The chemical problem at this site is how to cover exposed hydrophobic side chains on a β-sheet while also accommodating the carboxylates that lie among them. The target is a chromo domain-containing protein from Gemmatimonadota, possibly just one domain of it, and the binder is a nanobody. Every structure and binding outcome here is a computational prediction, and none comes from an assay.

Target sequence: MKDATLGGYIREHERPPAFEGRDGDSYTVEIITELSDEGTWCAYLFFLRWEGDEPIGHVESEYLVEAATEAAVRAEVGKLTLHEVRRVLDGLVSG

Starting nanobody: EVQLVESGGGLVEAGGSLRLSCVASGLTSRIIIMAWFRQVPGQEREFVSHINVSGGSTYYADSVKGRFTISRDNAKNAMYLQMNELKPDDTAVYYCAAIVRYPGSGGGGRVELFWGQGTQVTVSS

Modelled complex:
Amino acid sequence: MKDATLGGYIREHERPPAFEGRDGDSYTVEIITELSDEGTWCAYLFFLRWEGDEPIGHVESEYLVEAATEAAVRAEVGKLTLHEVRRVLDGLVSG
Amino acid sequence: EVQLVESGGGLVEAGGSLRLSCVASGLTSRIIIMAWFRQVPGQEREFVSHINVSGGSTYYADSVKGRFTISRDNAKNAMYLQMNELKPDDTAVYYCAAIVRYPGSGGGGRVELFWGQGTQVTVSS
């Protein structure tokens, strides 16, 4: 079985995937894109932390990709496999 | 800095449908997530659904999954909740919420949660 990508998962299911972080909490991931002051686009991962059905916090990655267009940065971040996304989350919640 | 106005609530028979609307104004370009919550007097506020503004991804509480559909109209800064197959247990005040992200200088950012005033939904048995 090939690893699903973040972009593929979102496109197929029209919802963000969910993960259990190594801290034991539940997280969902969003791709966030921003236009920089220099006119380039950046993208990062935004993880919303859940307690049951309630959003109680968040963690964010650094900017992962920079490119000329919003579509390009979203597509590039979307190439991350779900395993790679989990590794990013686990790095943000270690401590 | 973000104002949220809900509408569309009312009285409906069990099995019926309602469509709630939430219109955002103010600093709307920084909204990253819009959500619906509901509250029955004397109980804690309950999450219903949310939508990611960037990608359009949606989430639902288990109690409403398959019956409720959240959507957004980017041009109008509006969010909708289509509620089908309504049950008496869905009776509550429904609140629109928005999560706004403020970029920080020096690489830090923060988020702020804004709430509407709520709209009453009553489902008769």

Numbering runs sequentially along each chain, without an antibody scheme. In the starting model, the nanobody's CDR1 rests on target F46, CDR2 meets target E30 and the R15–P16 loop, and CDR3 reaches target E34, Y44, H58 and E60. Framework residues F37 and F47 cover target W50, D53 and P55. This design is the first baseline, and each mutant is made from, and compared with, the best design so far.

Think of I32S, in CDR1, as a large predicted downgrade to binding. The isoleucine packs against the ring of target F46, whereas the serine mutant has no reliable docked pose. A small hydroxyl side chain probably leaves too much of that ring uncovered.

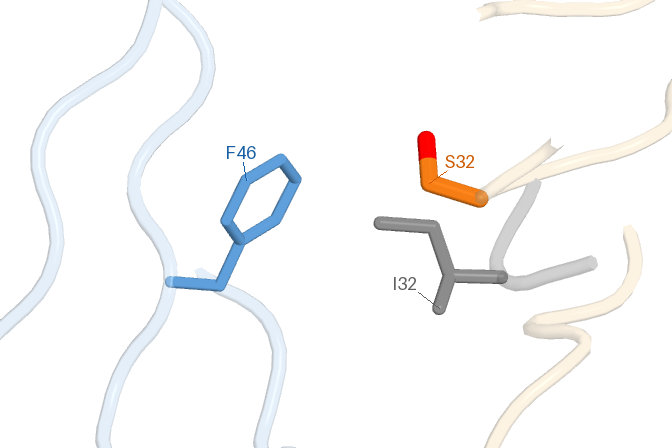
I32S beside target F46, with the old side chain in gray, the new one in orange and target residues in blue. Throughout, dashed lines are the polar contacts of just the one model drawn; a bond that most other predictions lack is treated as absent in the text.

What is modeled next is I33H in CDR1 with S54L in CDR2, and the pair appears to impair binding. In the baseline, I33 also lies on target F46, and S54 hydrogen-bonds through its backbone to target R74. The mutant cannot be placed with confidence. Either a polar imidazole against the phenyl ring or extra bulk at 54 could be responsible.

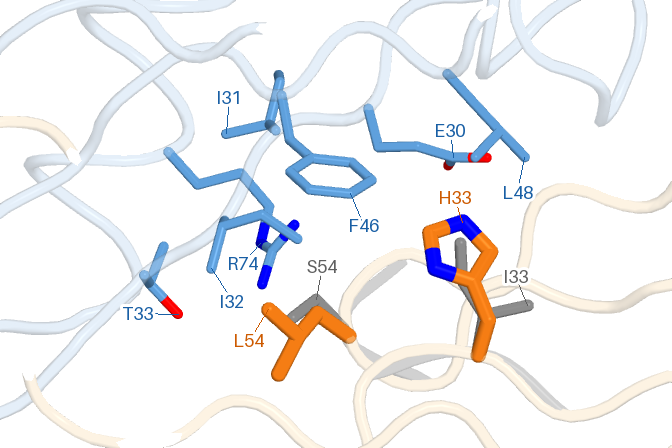
S54L and I33H laid onto the baseline pose, with target E30, T33, F46 and R74 among the residues drawn.

In the H50F and S54D mutant, both in CDR2, predicted recognition of the target is poorer than in the baseline. H50 hydrogen-bonds to target E30 and packs on target W50. Phenylalanine keeps a ring but cannot make that bond, and aspartate brings more negative charge to an acidic surface. No convincing pose emerges, and the two effects cannot be separated.

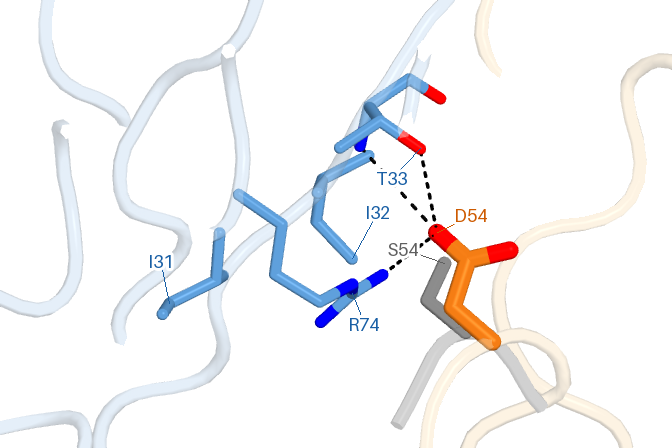
S54D near target I31, I32, T33 and R74.

With I33D and the CDR3 substitution R101K in place, binding is predicted to be much weaker, and the docking becomes uncertain. R101 forms salt bridges with target E34 and E60, and both hydrogen-bonds to and packs on target Y44. Lysine retains the charge but lacks the broad guanidinium that can serve several partners at once. Aspartate at 33, meanwhile, would put a carboxylate against target F46, so either change may be costly.

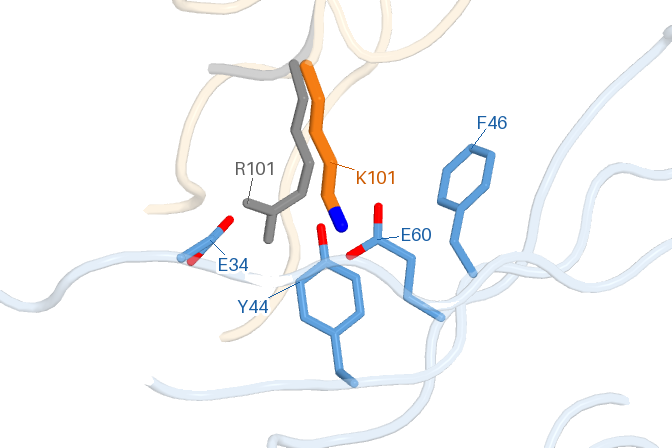
R101K laid onto the baseline pose, among target E34, Y44, F46 and E60.

Think of I33S with G55D, in CDR2, as another steep drop in predicted binding. The baseline has I33 on target F46 and G55 only grazing target R74, while the mutant finds no dependable pose. Serine gives up hydrophobic surface, and although aspartate might pair with R74, target E70 is also nearby. The blame could lie with either.

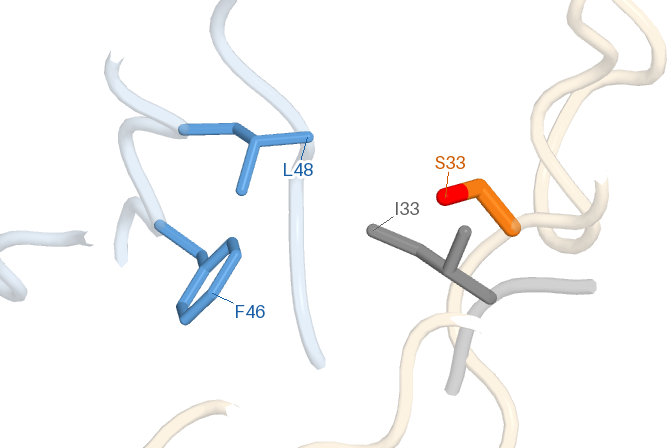
I33S beside target F46 and L48.

Modeling I33L with the CDR2 substitution T58S appears to leave binding about where it was. Leucine still packs on target F46 and also reaches target E30. T58 only brushes target E14, R15 and P16, and serine brushes just E14. The pose shifts, so that nanobody F37 gains target W50 and Y59 gains target E14, while N52 stops packing on E30. Position 33 seems to accept another aliphatic residue of the same size, but the baseline stays unchanged.

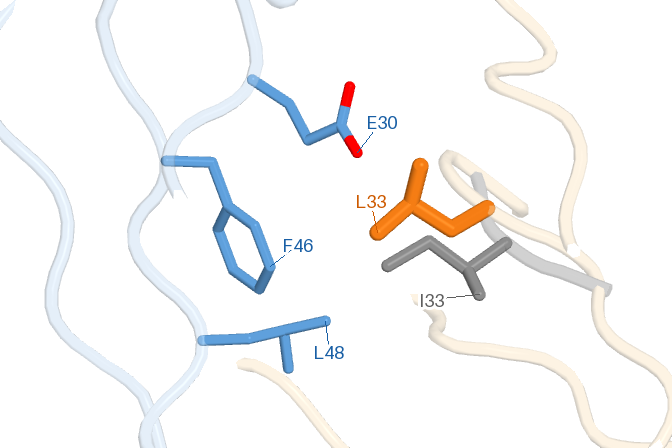
I33L with target E30, F46 and L48.

In the mutant carrying I33T and the CDR2 change S57D, predicted recognition falls below the baseline, with no trustworthy pose. Threonine keeps isoleucine's branching but offers target F46 less hydrocarbon. S57 lies against target R15 and P16, where an aspartate would also come near target E14 and E30. Both are plausible liabilities.

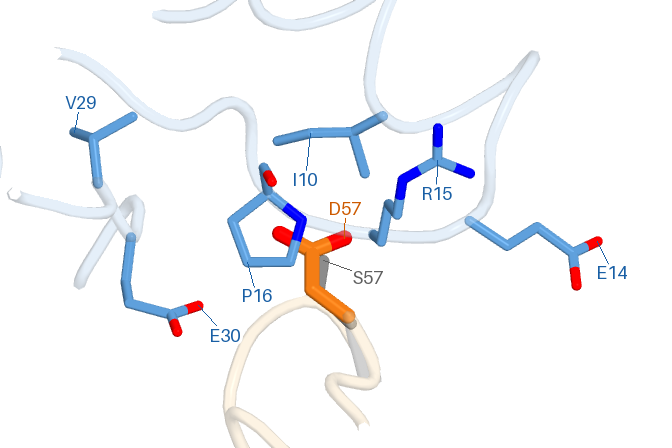
S57D laid onto the baseline pose, near target I10, E14, R15, P16 and E30.

With R101W alone, computed binding is far weaker and the complex is no longer well defined. Tryptophan could in principle stack on target Y44, but it cannot replace the salt bridges to target E34 and E60. Here the cost belongs to position 101 itself, which appears to need arginine's charge and shape.

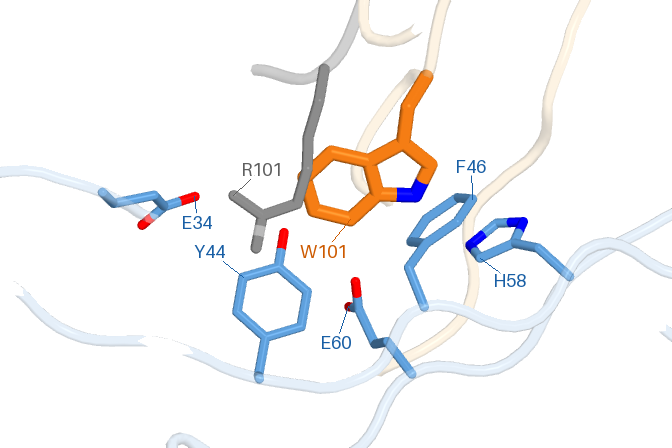
R101W among target E34, Y44, F46, H58 and E60.

Think of L113F, in CDR3, as a predicted upgrade to binding. Leucine makes no persistent contact with the target, whereas phenylalanine packs on target L48 and P55. The larger ring presumably reaches a nonpolar patch that was going unused. Elsewhere, nanobody R45 gains a salt bridge to target E54, the F47 backbone hydrogen-bonds to target D53, and S54 hydrogen-bonds to target T33. This mutant becomes the baseline.

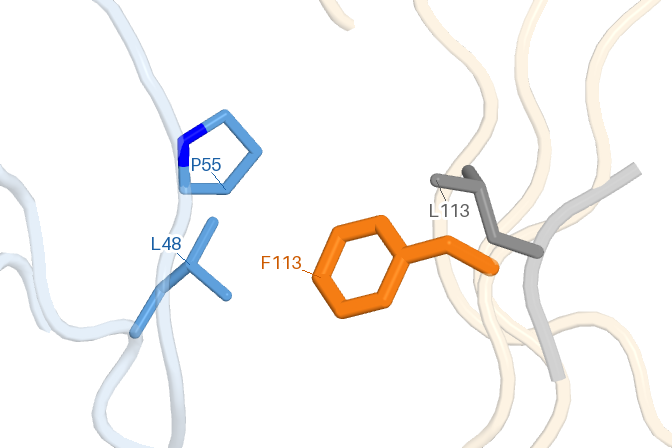
L113F beside target L48 and P55.

The model of S57R with R101F points to severely impaired binding and gives no settled pose. S57 now makes only glancing contact with target I10 and E30, and arginine may be too large there. Phenylalanine at 101 forfeits the salt bridges to target E34 and E60 and the hydrogen bond to Y44. That fits the tryptophan result, although S57R may contribute.

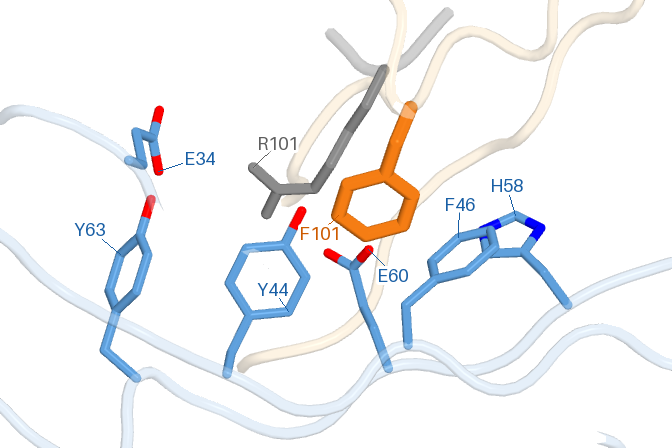
R101F laid onto the baseline pose, with target E34, Y44 and E60 among its neighbors.

In the N52D and G55L mutant, both in CDR2, predicted recognition is far poorer, and the nanobody has no clear placement. N52 hydrogen-bonds to target E30 and to the backbone of target I31. Aspartate would remove the amide donor and set one carboxylate against another. Leucine adds a nonpolar group where G55 skims target E70 and R74, but its share of the loss is unknown.

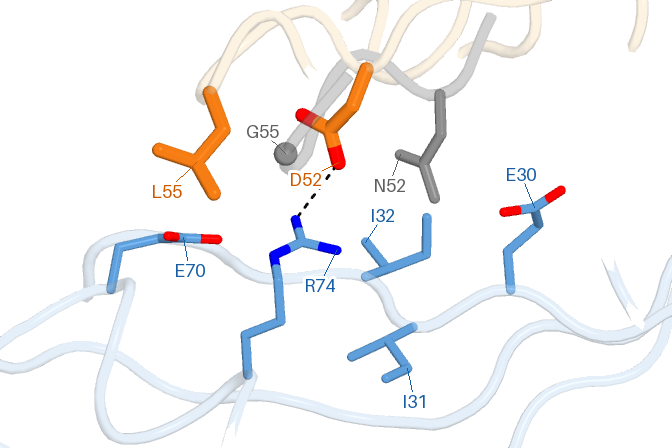
N52D and G55L near target E30, I31, I32, E70 and R74.

With S54A and F113Y in place, binding is expected to be much weaker, again without a credible pose. One hydroxyl is removed and another added. S54 packs on target I32 and T33 and hydrogen-bonds to both the side chain and backbone of T33, which alanine's methyl cannot do. Tyrosine introduces a polar tip where F113 meets target L48 and P55. Either could explain the result.

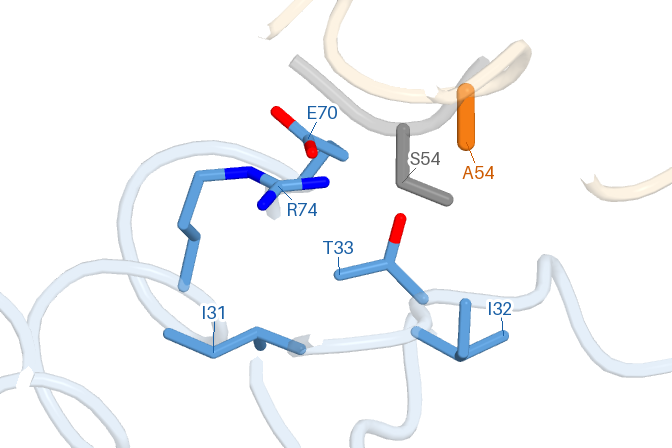
S54A with target I31, I32, T33, E70 and R74.

Think of G55H with S57T as a step up in predicted binding. Where glycine hardly meets the target, histidine hydrogen-bonds to the backbone of target I31 and packs on target R74. Threonine stays peripheral, just grazing target I10. Nanobody S54 gains a backbone hydrogen bond to target T33, Y59 packs on target E14, and framework E46 no longer sits close to the like-charged target D53. Against that, F47 loses its packing on target W50, and S54 its packing on target I32. The contacts suggest histidine matters more, though it is not tested alone, and both substitutions enter the baseline.

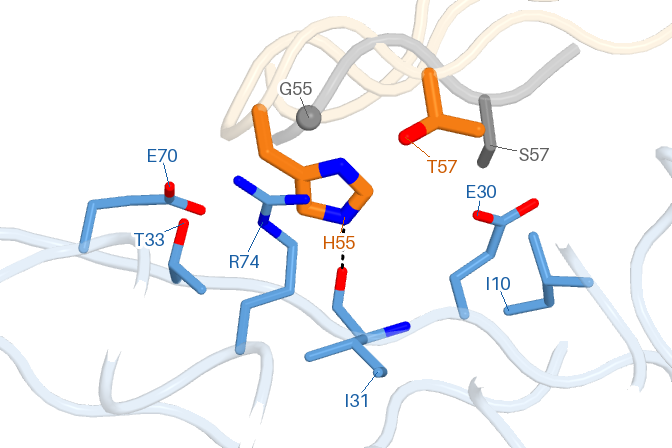
G55H and S57T with target I10, E30, I31, T33, E70 and R74.

When R30S in CDR1 is modeled with Y59F in CDR2, binding appears enhanced. Neither residue at 30 makes lasting contact, so the interface does not reveal its role. Y59 packs on target E14, R15, P16 and E30, and phenylalanine keeps the loop contacts while trading E30 for I10. Dropping the hydroxyl may let the ring settle against that aliphatic side chain. Nanobody S54 also regains target I32, and W115 picks up target P55. The pair shares the credit and is carried forward.

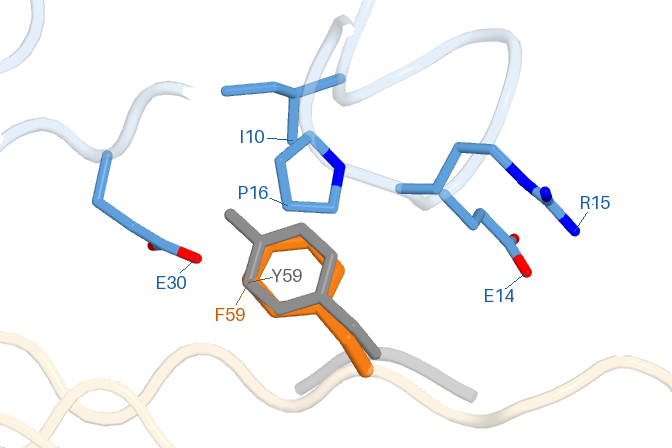
Y59F among target I10, E14, R15, P16 and E30.

In the I32L mutant, predicted recognition is poorer than in the baseline. Leucine packs on target I32 and F46 just as isoleucine does, so the local contacts do not explain the drop. Farther away, nanobody H50 loses its packing on target E30, and the G109 backbone loses a hydrogen bond to target E60. Moving the branch point may subtly change how the nanobody sits.

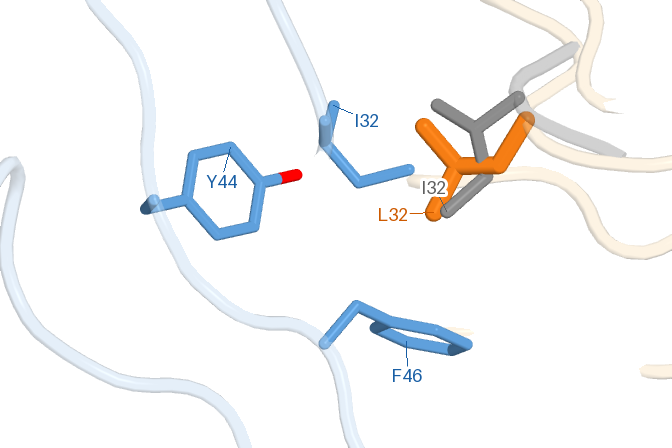
I32L beside target I32, Y44 and F46.

With N52G and F59W in place, modeled binding is far weaker and the pose is unresolved. Glycine removes the side chain that hydrogen-bonds to target E30 and the I31 backbone, and may loosen CDR2. Tryptophan may be too large for the seat F59 occupies against target I10 and the E14–P16 loop. Neither is retained.

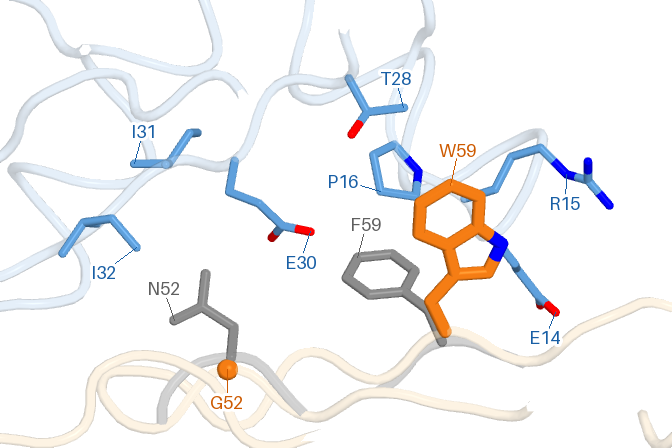
F59W and N52G laid onto the baseline pose, with target E14, R15, P16, E30 and I31 among the residues drawn.

The best design overall carries R30S, G55H, S57T, Y59F and L113F. It is predicted to bind far better than the starting nanobody, with a confidently modeled interface.

Final sequence: EVQLVESGGGLVEAGGSLRLSCVASGLTSSIIIMAWFRQVPGQEREFVSHINVSHGTTFYADSVKGRFTISRDNAKNAMYLQMNELKPDDTAVYYCAAIVRYPGSGGGGRVEFFWGQGTQVTVSS

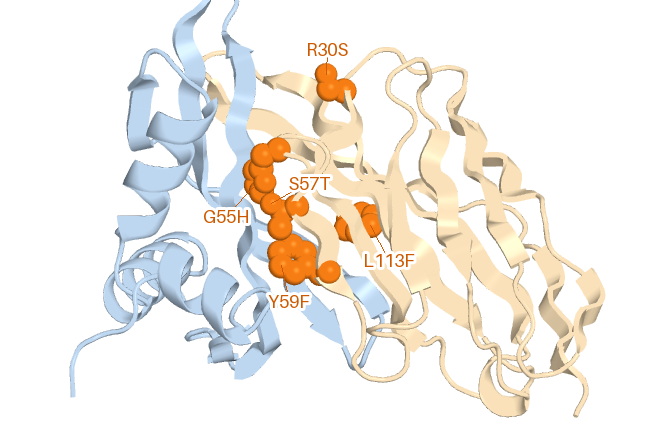
The whole final complex, with the target in pale blue, the nanobody in pale orange and the side chains that differ from the start as orange spheres.

For this target, the predictions favor aliphatic cover over F46, with isoleucine at nanobody position 32 and isoleucine or leucine at 33. They favor arginine at 101 to engage target E34, Y44 and E60, and phenylalanine at 113 against target L48 and P55. In CDR2, they favor neutral hydrogen-bonding side chains: H50 and N52 for target E30, S54 for target T33, and H55 for the target's I31 backbone, with F59 packed beside target I10 and P16. They argue most directly against serine or leucine at 32 and tryptophan at 101. On weaker evidence, since it comes from paired substitutions, they also disfavor polar residues at 33, added aspartates in CDR2, loss of the hydrogen-bonding groups at 50, 52 and 54, lysine or phenylalanine at 101, tryptophan at 59 and tyrosine at 113.